# Substitutions in a nanobody against YtrA

The target is the HTH-type transcriptional repressor YtrA from Clostridia.

Target sequence: MIYDEWVFHDVEHIYLQLIKKIRCAIYSGQLSAGEKIPSVREMAKILHINPNTVMRAYKIVSNDKLIVSYRNGQYSVTTDEQYIAKSERILQRYFVVLTSIICLH

Starting nanobody, numbered sequentially along the chain: EVQLVESGGGLVEAGGSLRLSCVASGLTLTILSMAWFRQVPGQEREFVSHIRVIKDKTYYADSVKGRFTISRDNAKNAMYLQMNELKPDDTAVYYCAAGLFGGGLRTEPEDYAFWGQGTQVTVSS

This is the structural model for those sequences.
């Protein structure tokens, strides 16, 4: 699973790093449109981090409409493939980040 | 940087076939999508086909679906466009494009960071 490769450093808040990793996985195509992602509890166990940190990251990514929450606590990547491409262009325009190299390493 | 070089364009009769090639060089590991666009003078670039590097998922414009096939050879850093049943309306300069991201449906020129010089395809009636 791609999550096993995710490593966190202590120079930046973990929830910000998690947001970047989720965005990178979606924008790179490692996570496909509509693909299920781990629940908050499952992700916290996989990454060995506080569930509140995961919840904070998921809320931000969900507010950006890149992931969708379900009533059973499950999450998935949005099914809107056009939005995935469009949102990446908008976010780059707004934040100007060279993320492709970082996402692959 | 990434450099893209197209080849395989030419003159062909309607109903014929051509195969376009695009070879990438430089920092090719940064590429996660590749696409073909085409342009008739005085018009904006038109999306033709896209291939995602991860899982090689393909997409086609409705106007070429069933006639054109995009493919990739990772070992050669190459992308191909097999064009069958060519029509005069397919006449254009064909451009290879490469993008830093592959997720989602990437049909806009703004989705692609690197571009080739183009190769002319002319289909006679």

All structures here are predictions, and every binding outcome is inferred from them rather than measured.

Mutant 1. F101→Y, G104→R and D111→N, all in the binder's CDR3 loop, greatly reduce predicted binding. Beforehand, F101 rests against target Y27, E88, T99 and S100, G104 grazes target E81 and I84, and D111 forms a salt bridge with target R89. The mutant cannot be placed reliably on the target. Arginine may crowd the space around the former glycine, but the three effects cannot be separated.

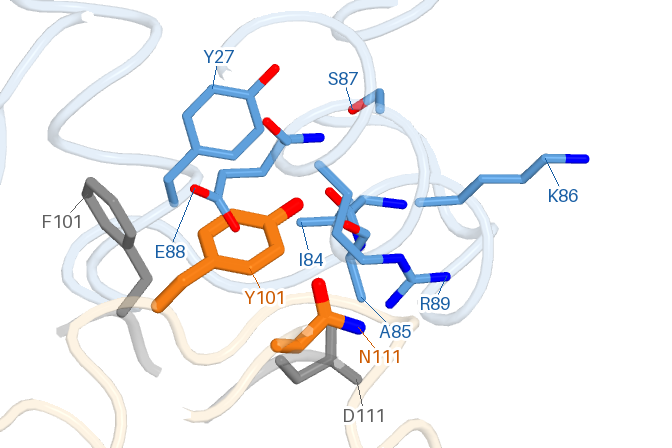
F101→Y and D111→N overlaid on the earlier pose near target Y27, E88 and R89, with old side chains gray, new ones orange and target residues blue. The close-ups each come from a single predicted structure, whose polar contacts are dashed; the discussion ignores those that don't recur across predictions.

Mutant 2. With T30→S in CDR1 and D111→N in CDR3, predicted binding is essentially unchanged. The smaller serine loses threonine's contact with target I101, and the neutral asparagine gives up the salt bridge to target R89. New contacts may compensate: binder K55 hydrogen-bonds to the backbone of target Q30, and binder F101 reaches target Q92. The starting design remains the running best.

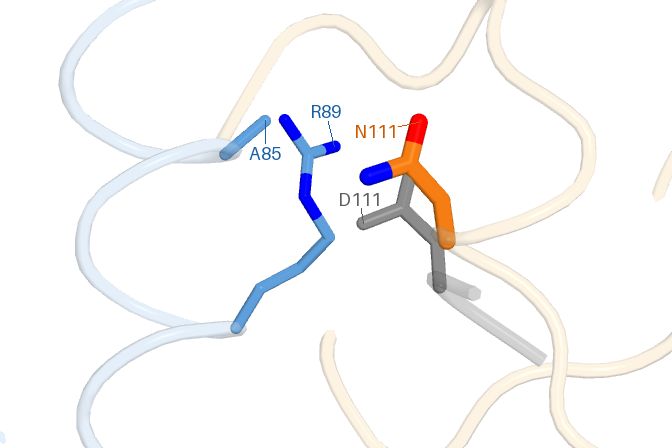
D111→N beside target A85 and R89.

Mutant 3. Pairing V53→I in CDR2 with D111→N improves predicted binding, and both enter the running best. Binder position 53 has no stable target contact before or after. N111 again loses the salt bridge and only brushes target A85, while binder K55 again gains its bond to target Q30. The larger isoleucine may adjust CDR2 from within, but the contacts do not explain why this pair fares better than the previous one.

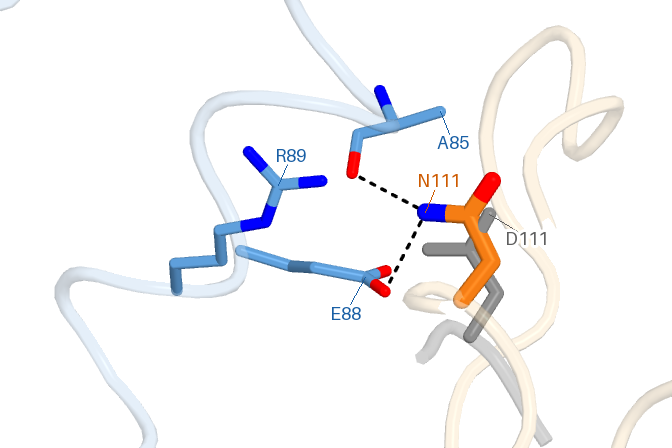
D111→N with target A85, E88 and R89.

Mutant 4. The CDR3 substitutions L100→R, F101→L and R106→I sharply reduce predicted binding. In the running best, L100 skims target I101, F101 lies against target Y27 and E88, and R106 pairs with the charge of that same glutamate. No dependable complex emerges for the mutant. Losing the aromatic ring may matter, though either accompanying substitution could be responsible.

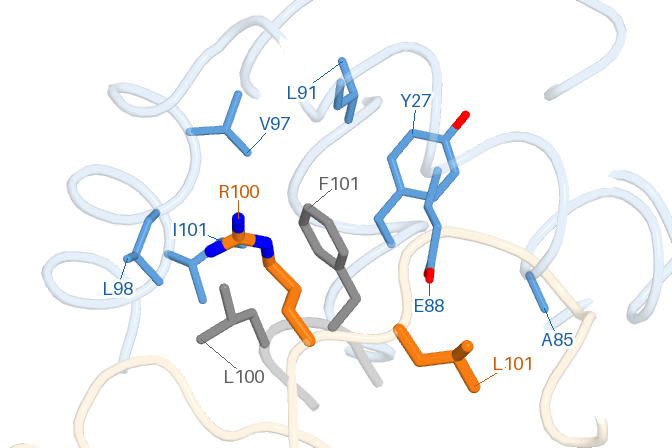
L100→R and F101→L overlaid on the earlier pose near target Y27, E88 and I101.

Mutant 5. A113→L, alone in CDR3, leaves predicted binding much reduced. Neither side chain makes a lasting target contact, and binder I54 merely shifts from target G29 to S28. That hardly explains so large a loss. The bulkier leucine may instead disturb how CDR3 sits against the rest of the nanobody.

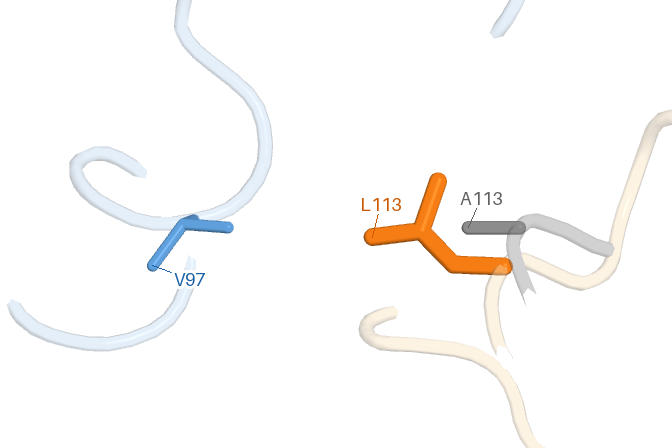
A113→L with target V97.

Mutant 6. After G102→D in CDR3, predicted binding is greatly reduced. The glycine makes a backbone-to-backbone hydrogen bond with target Y27, whereas the mutant finds no convincing placement. Glycine permits close approaches and backbone angles that other residues disfavor, and this bond may depend on that freedom.

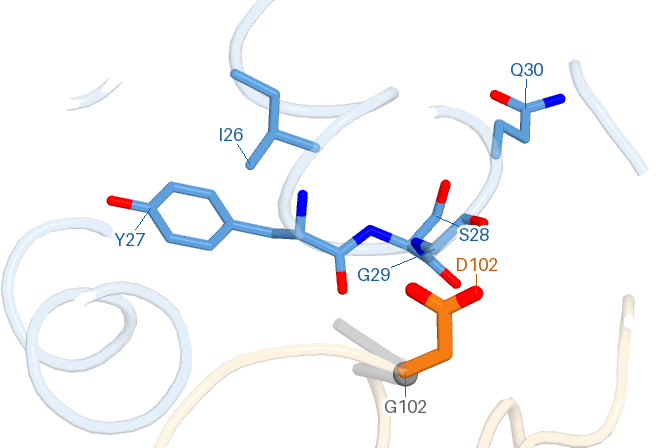
G102→D overlaid on the earlier pose beside target I26 through Q30.

Mutant 7. Combining R52→D in CDR2 with F101→H and E110→D in CDR3 strongly reduces predicted binding. Before the change, R52 forms a salt bridge with target E81, F101 meets target Y27 and E88, and E110 lightly touches target R89. The mutant's position on the target is uncertain. Aspartate at 52 could repel target E81, and histidine offers a smaller, more polar ring, but neither effect is isolated.

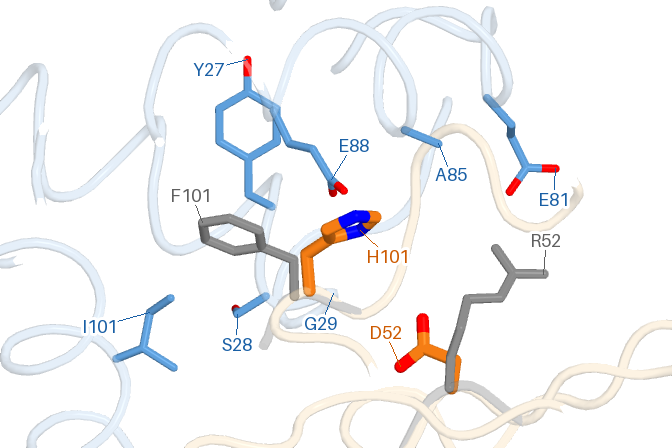
F101→H and R52→D overlaid on the earlier pose near target Y27, E81 and E88.

Mutant 8. L29→S in CDR1 and L100→I in CDR3 leave predicted binding about unchanged. S29 picks up a faint contact with target L104, while I100 trades a glancing contact with target I101 for similar ones with Q92, V96 and T99. Binder E108 also settles against target R89. These changes appear to add little, and the pair is not carried forward from this mutant.

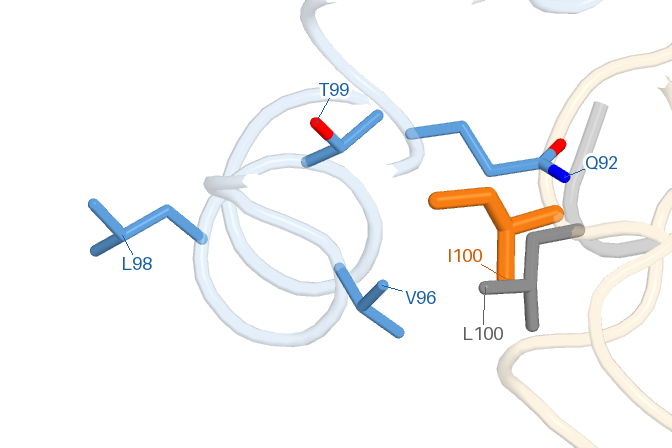
L100→I near target Q92, V96 and T99.

Mutant 9. G104→A in CDR3 reduces predicted binding severely. The glycine lightly touches target E81, I84 and A85, along a helix, and with alanine no reliable binding arrangement is found. Since only a methyl group is added, the likely cause is very limited room or a backbone shape that needs glycine.

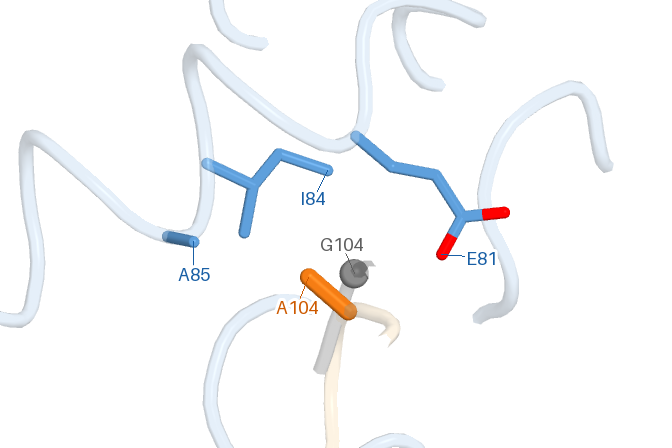
G104→A beside target E81, I84 and A85.

Mutant 10. With G102→L in CDR3, predicted binding is heavily reduced. The mutant has no trustworthy placement in which to assess the backbone bond to target Y27. A hydrophobic side chain thus fares poorly here, as a charged one does, suggesting that the difficulty lies in giving up glycine.

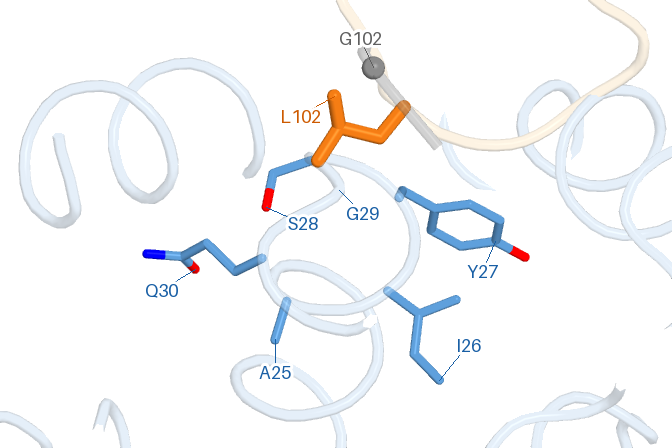
G102→L overlaid on the earlier pose beside target A25 through Q30.

Mutant 11. Together, L29→S and T30→S in CDR1 and L100→I in CDR3 improve predicted binding, and all three join the running best. Neither CDR1 position holds a steady target contact before or after. Where L100 only grazes target I101, I100 packs against target F95, a suitable hydrophobic partner. Only T30→S distinguishes this design from mutant 8, so it seems to help indirectly in this combination, although mutant 2 carries it without a gain.

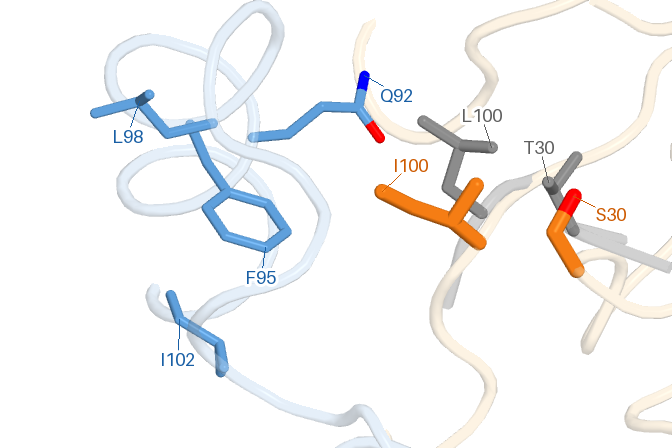
L100→I and T30→S with target Q92, F95, L98 and I102.

Mutant 12. R106→I in CDR3 greatly reduces predicted binding. The arginine forms a salt bridge with target E88, and the mutant cannot be positioned with confidence. This does not establish that the bridge is needed: isoleucine also brings hydrophobic bulk that branches close to the backbone, which may crowd or strain the loop.

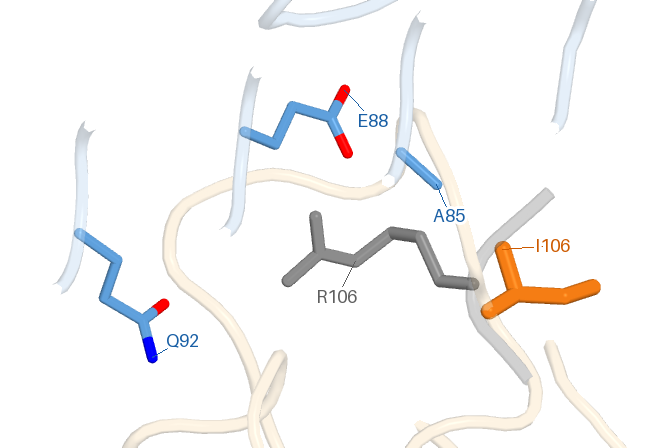
R106→I overlaid on the earlier pose near target A85, E88 and Q92.

Mutant 13. When K55→S in CDR2 accompanies G102→L in CDR3, predicted binding is sharply reduced. K55 hydrogen-bonds to target S32 and the Q30 backbone and forms a salt bridge with target E35, while G102 bonds to target Y27. The mutant yields no credible complex. Serine lacks lysine's reach and charge, but its cost is unknown because G102→L alone already causes a large loss.

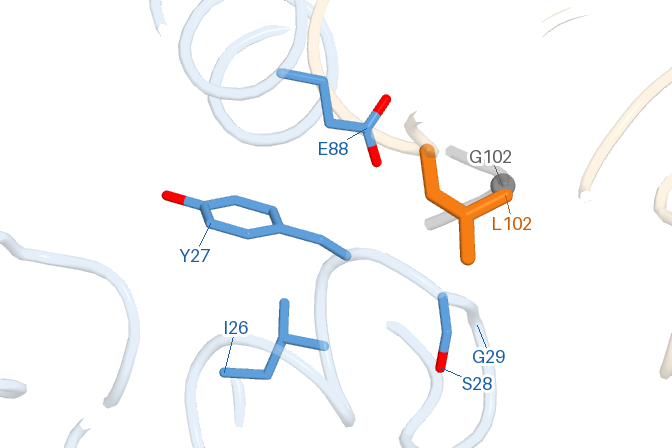
G102→L overlaid on the earlier pose near target Y27, S28 and E88.

Mutant 14. F101→L, L105→I and R106→Y, all in CDR3, leave predicted binding far reduced. In the running best, F101 nestles among target Y27, E88, L91 and Q92, L105 holds target E81 through packing and a backbone hydrogen bond, and R106 pairs with target E88. The new contacts cannot be read reliably. A lost ring, altered branching or a bulky tyrosine could each upset the fit.

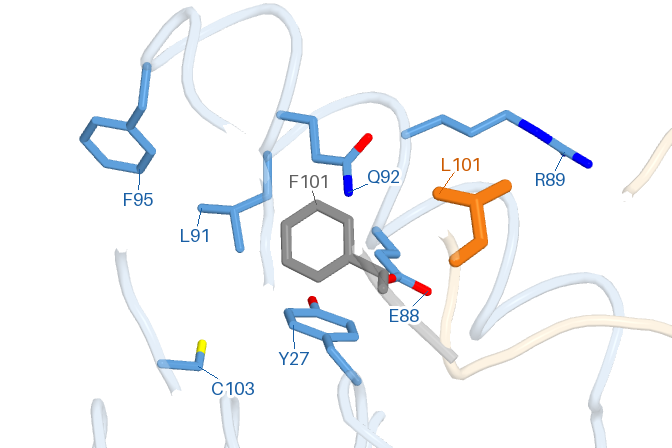
F101→L among target Y27, E88, L91 and Q92.

Mutant 15. The single CDR3 substitution E110→H strongly reduces predicted binding. E110 lies against target R89 and hydrogen-bonds through its backbone to target Q92, whereas the mutant has no well-defined placement. A negative side chain probably suits the neighboring arginine better than a mostly neutral ring does.

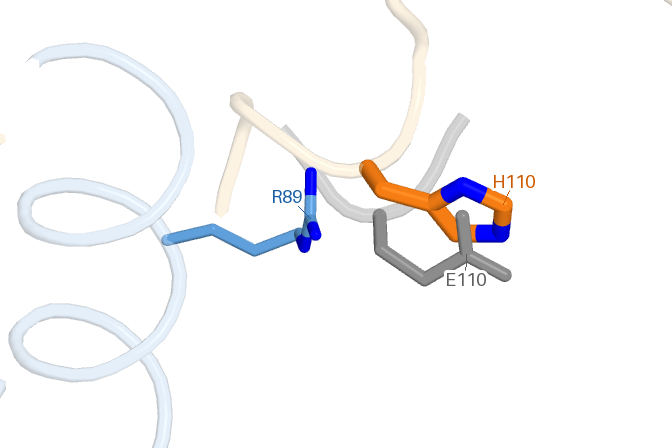
E110→H beside target R89.

Mutant 16. R106→G in CDR3 improves predicted binding and is kept in the running best. The salt bridge to target E88 disappears, leaving only a light touch on target A85, so that bridge is dispensable in the model. Given the loss with isoleucine, a plausible reading is that flexible arginine is tolerated, while glycine gives the loop more freedom to settle against the helix.

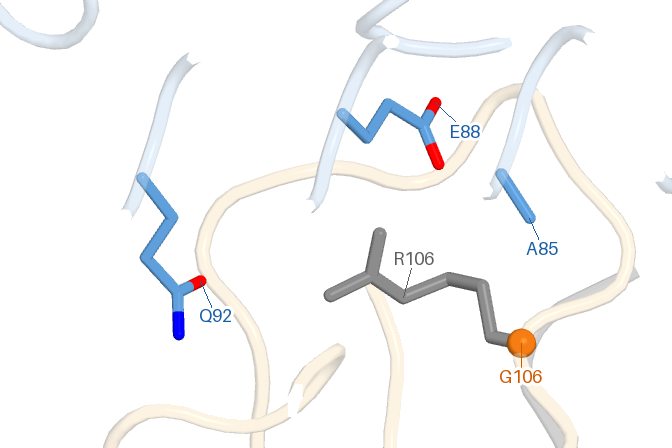
R106→G near target A85, E88 and Q92.

Mutant 17. With G103→D in CDR3, predicted binding is greatly reduced. The glycine's backbone hydrogen-bonds to target E88 and to the backbone of target Y27, and the mutant has no reliable bound arrangement. Aspartate may both crowd this spot and repel target E88.

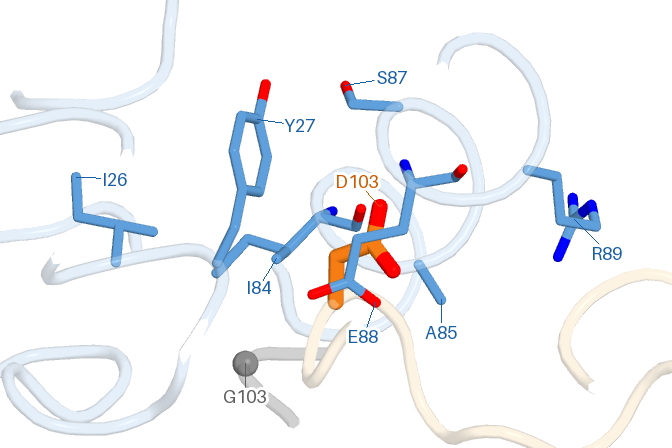
G103→D overlaid on the earlier pose near target Y27, I84 and E88.

The best design overall is mutant 16, carrying L29→S, T30→S, V53→I, L100→I, R106→G and D111→N. Its predicted binding is greatly improved over the start, and its interface is modelled with confidence.

Final sequence: EVQLVESGGGLVEAGGSLRLSCVASGLTSSILSMAWFRQVPGQEREFVSHIRIIKDKTYYADSVKGRFTISRDNAKNAMYLQMNELKPDDTAVYYCAAGIFGGGLGTEPENYAFWGQGTQVTVSS

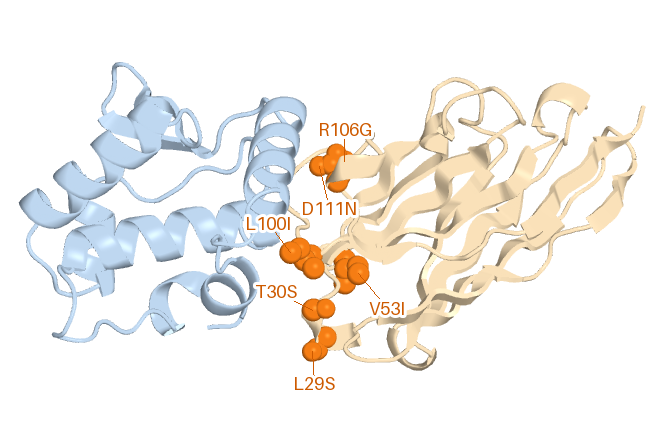
The whole final complex, with the target pale blue, the binder pale orange and side chains that differ from the start as orange spheres.

Against this target, the predictions favor a CDR3 that binds largely through its backbone. Binder G102, G103 and G104 supply hydrogen bonds to target Y27 and E88, and L105 adds one to target E81. Glycine is also the best residue tried at binder position 106. Alongside, aromatic F101 lies against target Y27, E88, L91 and Q92, and appears worth keeping, although it is never replaced alone.

Around that center, the predictions favor complementary polar side chains. Positively charged binder R52 and K57 pair with target E81, and binder K55 with target E35. Acidic E108 and E110 on the binder lie against target R89, while neutral N111 now hydrogen-bonds to that arginine and to the backbone of target A85. The changes to avoid are side chains at binder positions 102 to 104, isoleucine at 106, histidine at 110 and leucine at 113.